User: Which surface of this Enterobacteriaceae transcriptional regulator does the nanobody cover?

Target: MTLTQIHALLAVLEYGGFTEASKRLYMTQSAVSQAISALEDELGVDILIRERRKEIEITAAGSRIVRHLRAIQRDVNAVKEIAEQEKTNPTRTLRIGCFPSACACILPRCDSLF

Starting nanobody: QVQLVETGGGLVQAGGSLRLSCAASGNISSLLSMGWFRQAPGKQRELVAAILERGIRVYADSVKGRFTISRDNTKGSVYLQMNSLKPEDTAVYYCAASDDDDLDYDVDYWGRGTQVTVSS

Co-folded model of the target and the binder:
Amino acid sequence: MTLTQIHALLAVLEYGGFTEASKRLYMTQSAVSQAISALEDELGVDILIRERRKEIEITAAGSRIVRHLRAIQRDVNAVKEIAEQEKTNPTRTLRIGCFPSACACILPRCDSLF
Amino acid sequence: QVQLVETGGGLVQAGGSLRLSCAASGNISSLLSMGWFRQAPGKQRELVAAILERGIRVYADSVKGRFTISRDNTKGSVYLQMNSLKPEDTAVYYCAASDDDDLDYDVDYWGRGTQVTVSS
Repeated sequence: MTLTQIHALLAVLEYGGFTEASKRLYMTQSAVSQAISALEDELGVDILIRERRKEIEITAAGSRIVRHLRAIQRDVNAVKEIAEQEKTNPTRTLRIGCFPSACACILPRCDSLF
Repeated sequence: QVQLVETGGGLVQAGGSLRLSCAASGNISSLLSMGWFRQAPGKQRELVAAILERGIRVYADSVKGRFTISRDNTKGSVYLQMNSLKPEDTAVYYCAASDDDDLDYDVDYWGRGTQVTVSS
């Protein structure tokens, strides 16, 4: 299972089709489809229901898997954000991490920054 | 608060069709997902079909190609067209809705259910 495969699947779901996903990823539609098929083959589970004229359809098992793939993507993005902050601001800024209700007492906008 | 009312259940012979309707009322503008679960006797309730945020449609493997879900966003109504029905589809069908885009894990509202019986 590769991050490229995960990104291809989530882009199809986010942008509503292979055409929009392929444009966003700078890949061909066939490359997007092959990446997703390779992911499904490795997992042994169908995720996309491929119908040429319907909106995006997924299996129930696929929906449960996608929830976890989205979490993986978020963590990948967090890693990239931390690395980018180190390049543009080598001294890390320590901030208070909190839940929204706790931050209402301390900061006007409560975000976890680390 | 959201109220969900199912209609369209009944008795049908194998190979037949039914169309279930779910009317939603109340504060329906907050709903991000709607769909159908079913529970056969002695079995756990399972997701049949859903429409998620951005119009992503979800189907159980056992019903893909036979069932079609659709939604009227202006009315908050969801429909399940059930074709090529099998005795295994016999169950109580429940409309479900959520303020979250993850209906299979987080249902906020349930309908009372409608019986579907498929005879051989």

Model: It covers an exposed strand, a hydrophobic patch beside it and an arginine-rich helix. The binder's CDR2 pairs backbone to backbone with the strand around target I58 and reaches target L13 and E14. Acidic residues in CDR3 face target R64 and R67.

All structures and binding outcomes here are computed predictions, not measurements. Numbering runs sequentially along each chain, without an antibody scheme. Each step makes swaps in the binder and is compared with the baseline, the best design so far.

User: Does V58→W strengthen the binder's hold on the target?

Model: No, predicted binding gets much weaker. Binder V58 sits against target I58, A60 and S63, and with tryptophan no reliable bound arrangement emerges. The large ring probably cannot fit where the small valine does.

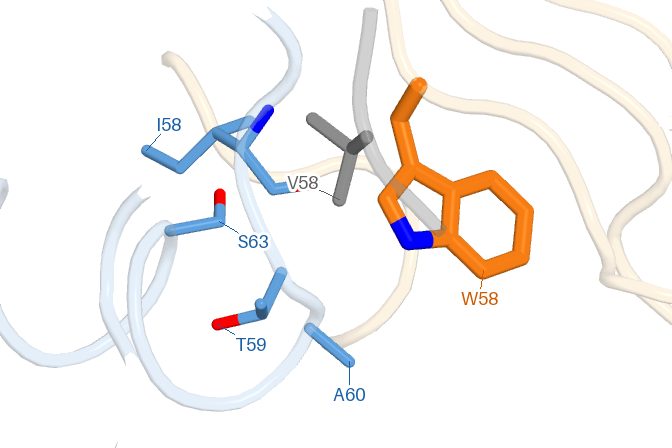
V58→W near target I58, A60 and S63, with the old side chain gray, the new one orange and target residues blue. Throughout, dashed lines are the polar contacts of just the one model drawn; some don't hold up in repeat predictions, and the text doesn't count them.

User: How would binding shift with I56→A, D104→I and Y105→R?

Model: It would likely weaken sharply, and the complex cannot be modelled with confidence. Alanine shortens the side chain covering target L13 and I58, isoleucine cannot keep the salt bridge to target R64, and arginine puts positive charge where tyrosine meets target R67. Any of these could contribute.

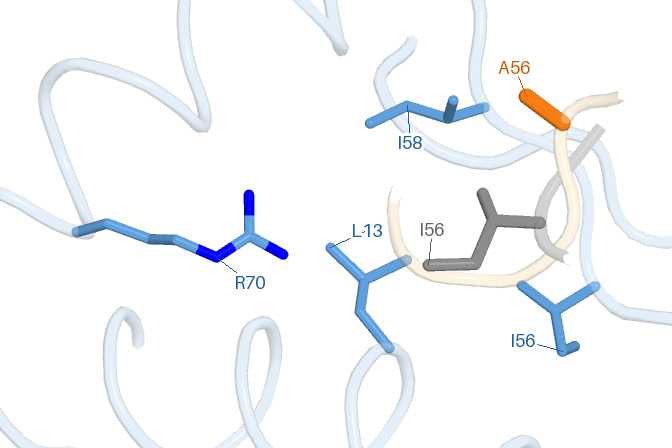
I56→A near target L13 and I58.

User: Where does a variant with Y59→N, D102→S and Y105→W stand?

Model: Far behind the baseline in predicted binding, with no dependable placement. The swaps remove the ring lying on target I49 and E57, neutralise a charged partner of target R67 and enlarge another residue touching that arginine. Their effects cannot be separated.

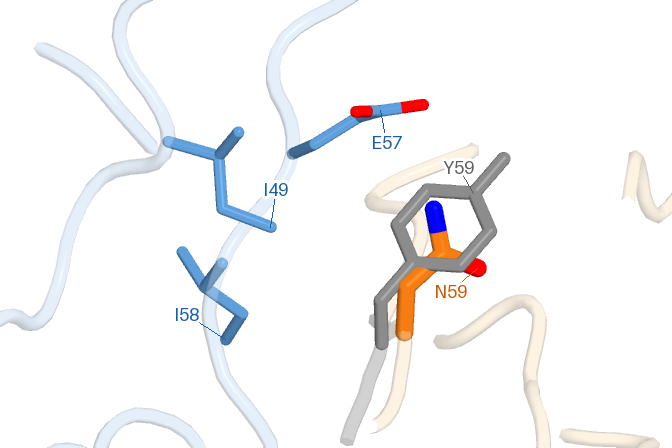
Y59→N near target I49, E57 and I58.

User: Would L31→I tighten or loosen the grip?

Model: Neither, likely. This CDR1 position makes no lasting contact with the target as either residue, so the starting design remains the baseline.

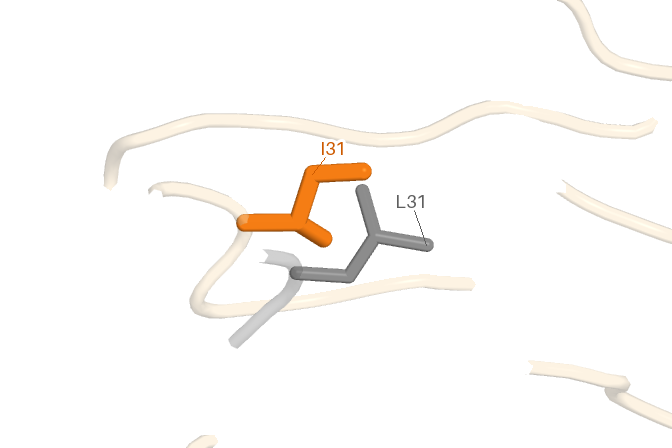
L31→I, with no target residue close enough to draw.

User: Do G55→E, I56→L and R57→K make the binder stick better?

Model: No, predicted binding is much worse, and no convincing complex forms. Binder R57 normally makes a salt bridge with target E55 and backbone hydrogen bonds with target I56 and I58. Lysine keeps the charge, but the new glutamate may repel target E55, while leucine reshapes the contact with target L13 and I58.

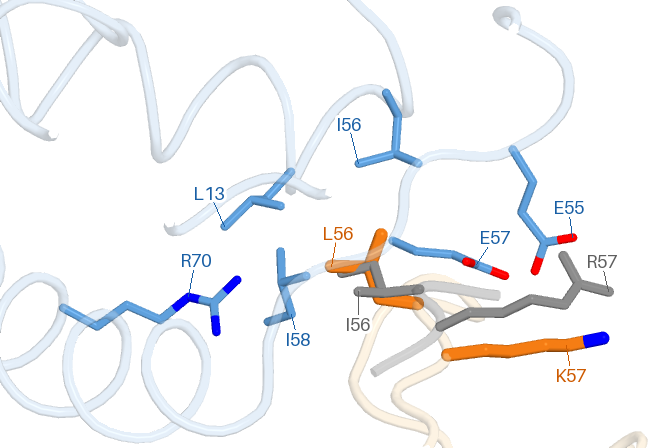
I56→L and R57→K near target L13, E55 and I58.

User: How do G55→Y, Y59→F and D104→E alter recognition of the target?

Model: Predicted recognition worsens. Binder F59 keeps the tyrosine's contacts, and E104 still pairs with target R64. Binder Y55, however, grazes target L13 and E14, while binder I56 and R54 lose their respective packing against those residues, despite a new salt bridge from binder E53 to target R70. The bulky tyrosine may be displacing the loop.

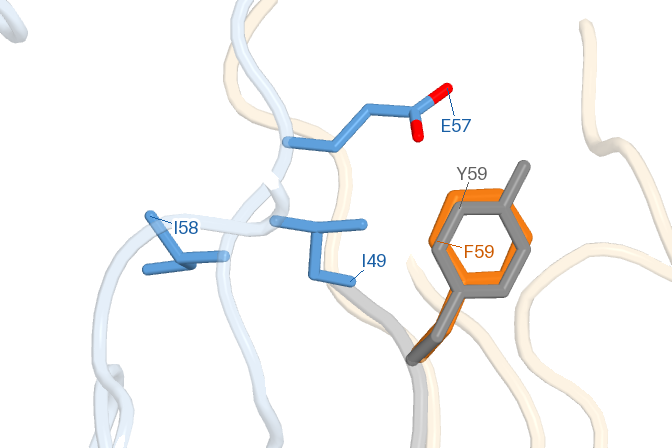
Y59→F near target I49, E57 and I58.

User: Does I56→L alone strengthen the hold?

Model: No, predicted binding gets weaker, and the binder's position becomes uncertain. Leucine is as hydrophobic as isoleucine but branches farther from the backbone, which suggests that shape matters against target L13 and I58.

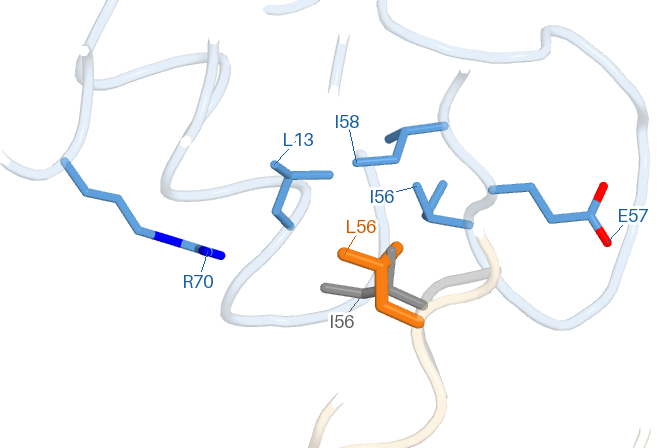
I56→L near target L13 and I58.

User: How would binding shift if the binder took on G55→N?

Model: It would probably strengthen, and this becomes the baseline. Asparagine only brushes target E55 and I56, just as glycine does, so the contacts do not explain the gain.

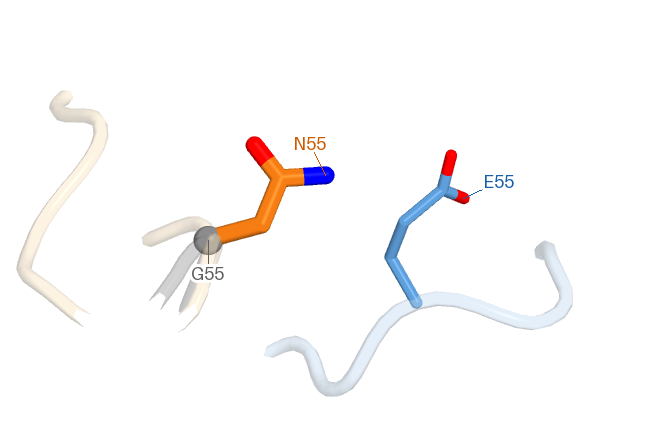
G55→N near target E55.

User: Where do L31→I, E53→P and D101→E together put the design?

Model: Ahead of the baseline in predicted binding, so all three carry forward. Binder positions 31 and 53 have no stable target contact before or after, and position 101 keeps its salt bridge with target R70. Proline might stiffen CDR2, or the longer glutamate might reach more comfortably, but neither swap is tested alone.

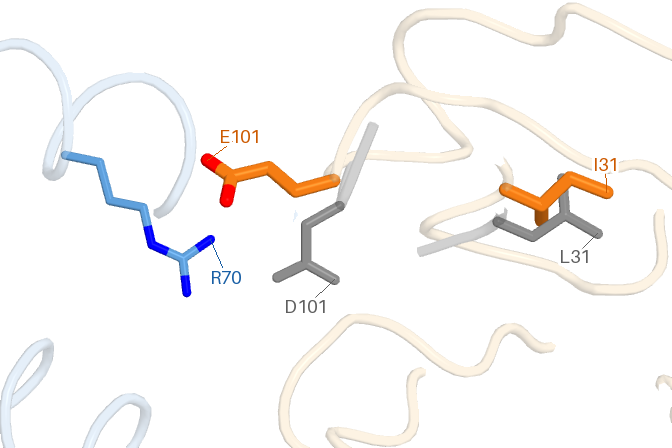
D101→E and L31→I, with target R70.

User: Would I56→T tighten or loosen the grip?

Model: Loosen it greatly, by prediction, leaving no trustworthy complex. Threonine branches like isoleucine but is smaller and polar. Taken with the leucine result, this suggests that target L13 and I58 need both isoleucine's shape and its nonpolar surface.

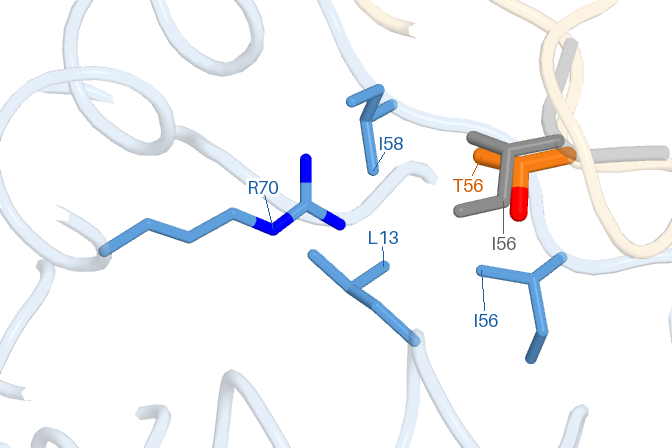
I56→T near target L13 and I58.

User: Does the binder stick better with I56→F, Y59→L and Y105→D?

Model: No, it is predicted to bind far worse and finds no clear position. Aspartate might suit target R67 in charge, but it replaces a ring that rests there. Meanwhile, leucine removes the ring against target I49 and E57, and phenylalanine may crowd target L13 and I58.

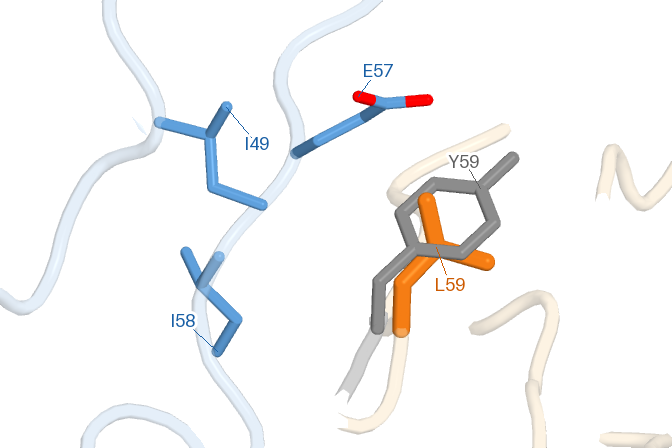
Y59→L near target I49, E57 and I58.

User: How do S98→A, D100→S and L103→I alter recognition?

Model: Predicted recognition improves, making this the new baseline. None of the new side chains steadily touches the target, and binder position 100 gives up a salt bridge to target R67. Yet binder Y105 now also lies against target R64 and H68, hydrogen bonding to the histidine. Together, the swaps may let CDR3 seat its tyrosine better.

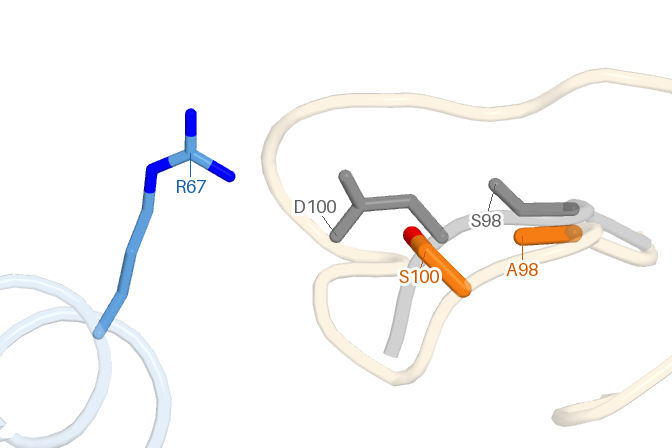
D100→S and S98→A, with target R67.

User: Do N55→G, A98→S and S100→G strengthen the hold?

Model: No, predicted binding gets weaker. The swapped positions show no change in their own contacts, but binder E101 loses its salt bridge to target R70, and Y105 stops packing against target R64 and H68. Two swaps undo accepted changes, and the added glycines may make the loops too flexible.

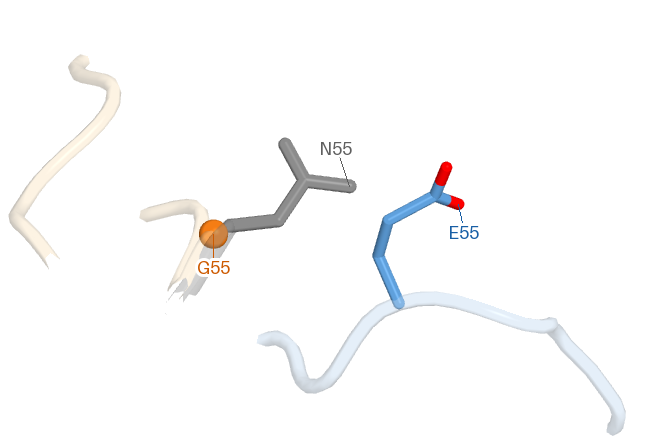
N55→G near target E55.

User: How would binding shift with S30→R, N55→H and V58→L?

Model: It would likely weaken. Binder R30 stays clear of the target, H55 gains contact with target E55, and L58 keeps valine's partners. But binder R54 loses its salt bridge to target E14 as it meets target Y15 and G16, and binder Y59 loses target I49 and its backbone bond to target I58. The larger CDR2 residues may push the strands out of alignment.

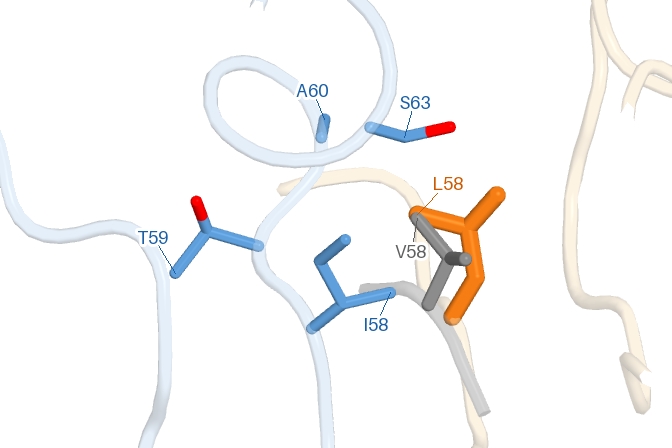
V58→L near target I58, A60 and S63.

User: Where does a variant with R54→Q, D102→G and Y105→W stand?

Model: Far behind the baseline, as modelled. Binder Q54 touches target G16 in place of pairing with target E14, G102 lets go of target R67, and W105 keeps target R67 but loses R64 and H68. Binder Y59 also loses its backbone bonds. A new salt bridge from binder K64 to target E57 apparently cannot compensate.

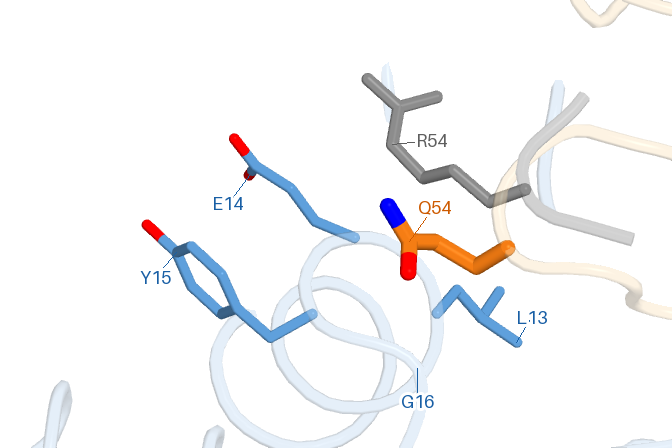
R54→Q near target E14 and G16.

User: Would R54→K, D104→L and Y105→L tighten or loosen the grip?

Model: Loosen it considerably, the prediction says. Binder K54 keeps the salt bridge to target E14 but not the packing. Binder L104 merely skims the helix, with no charge to pair with target R64, and L105 holds only target R67. Binder E101 and D106 also lose salt bridges to target R70 and R67, suggesting that CDR3's contacts support one another.

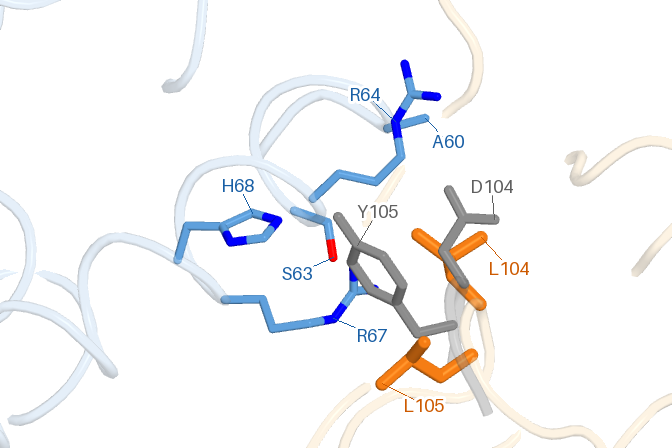
D104→L and Y105→L near target R64, R67 and H68.

User: Does Y59→H make the binder stick better?

Model: No, it makes predicted binding much worse. Histidine hydrogen bonds to target E57, but the packing against target I49 and E57 disappears, along with the backbone bonds to target I58 and A60. Farther away, binder Y105 stops packing against target H68. The larger, less polar tyrosine ring seems to help hold the strands together.

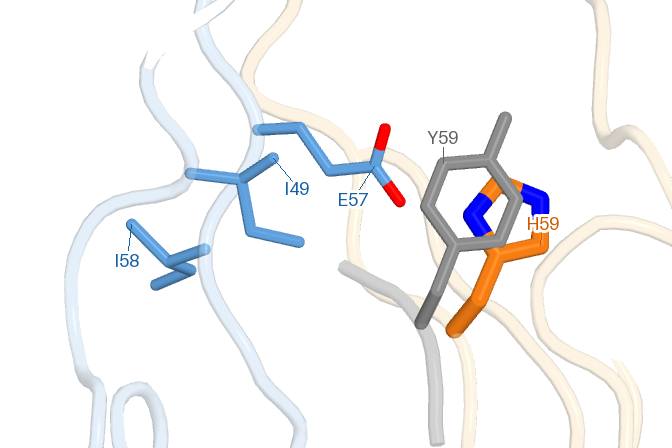
Y59→H near target I49, E57 and I58.

User: How do R54→Y, Y59→I and Y105→W alter recognition?

Model: Predicted recognition worsens greatly. Binder Y54 touches target E14 but cannot form a salt bridge, I59 keeps the backbone bonds but loses the packing on target I49 and E57, and W105 misses target H68. Binder D106 also loses its pairing with target R67, and binder R57 comes near the like-charged target R53. The cost may be spread across these changes.

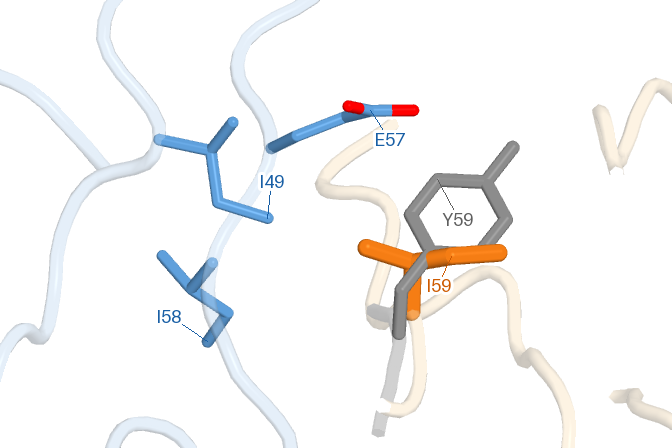
Y59→I near target I49, E57 and I58.

User: Do I56→Y, R57→F and Y59→M strengthen the hold?

Model: No, predicted binding gets far weaker, with no credible docked arrangement. The swaps put a bulky ring where isoleucine meets target L13 and I58, remove the charge facing target E55, and replace the ring against target I49 with a flexible chain. Each could unsettle CDR2.

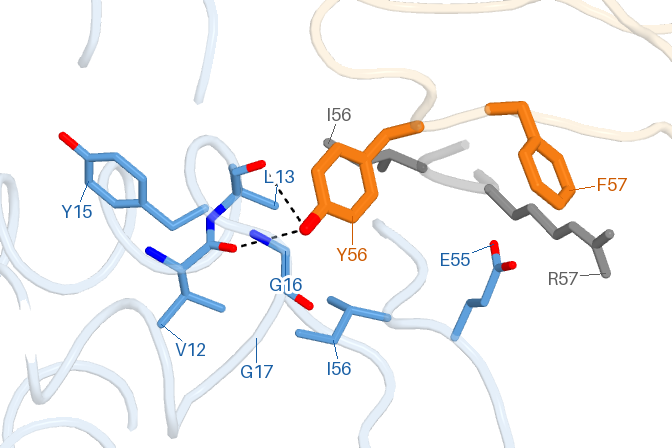
I56→Y and R57→F near target L13, E55 and I56.

User: Which design is best overall?

Model: The one carrying L31→I, E53→P, G55→N, S98→A, D100→S, D101→E and L103→I. It is predicted to bind far better than the start, though its modelled interface is only moderately certain.

Final nanobody: QVQLVETGGGLVQAGGSLRLSCAASGNISSILSMGWFRQAPGKQRELVAAILPRNIRVYADSVKGRFTISRDNTKGSVYLQMNSLKPEDTAVYYCAAADSEDIDYDVDYWGRGTQVTVSS

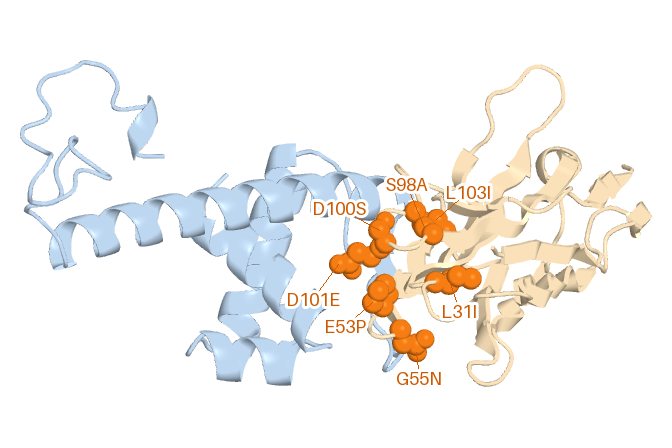
The whole final complex, with the target pale blue, the binder pale orange and side chains that differ from the start as orange spheres.

User: What does this target want from a binder?

Model: The predictions favor a CDR2 that pairs with the target's strand and keeps a close hydrophobic fit. That means isoleucine at binder 56 against target L13 and I58, a small valine at 58, and tyrosine at 59 against target I49 and E57. Phenylalanine preserves those last contacts, though only in a design predicted to bind less well. Arginines at binder 54 and 57 complement target E14 and E55, and asparagine is preferred between them at 55.

On the helix, they favor acidic side chains at binder 101, 102, 104 and 106, facing target R70, R67 and R64, with binder Y105 reaching target H68. This evidence is less direct, since those positions are swapped only in combination or left untouched.

They argue against replacing binder I56, putting tryptophan at 58 or histidine at 59, and combining swaps that strip away charge pairs and aromatic packing. The predicted gains come from the edges of the interface and from loop residues that touch the target little or not at all, with the central side chains left in place.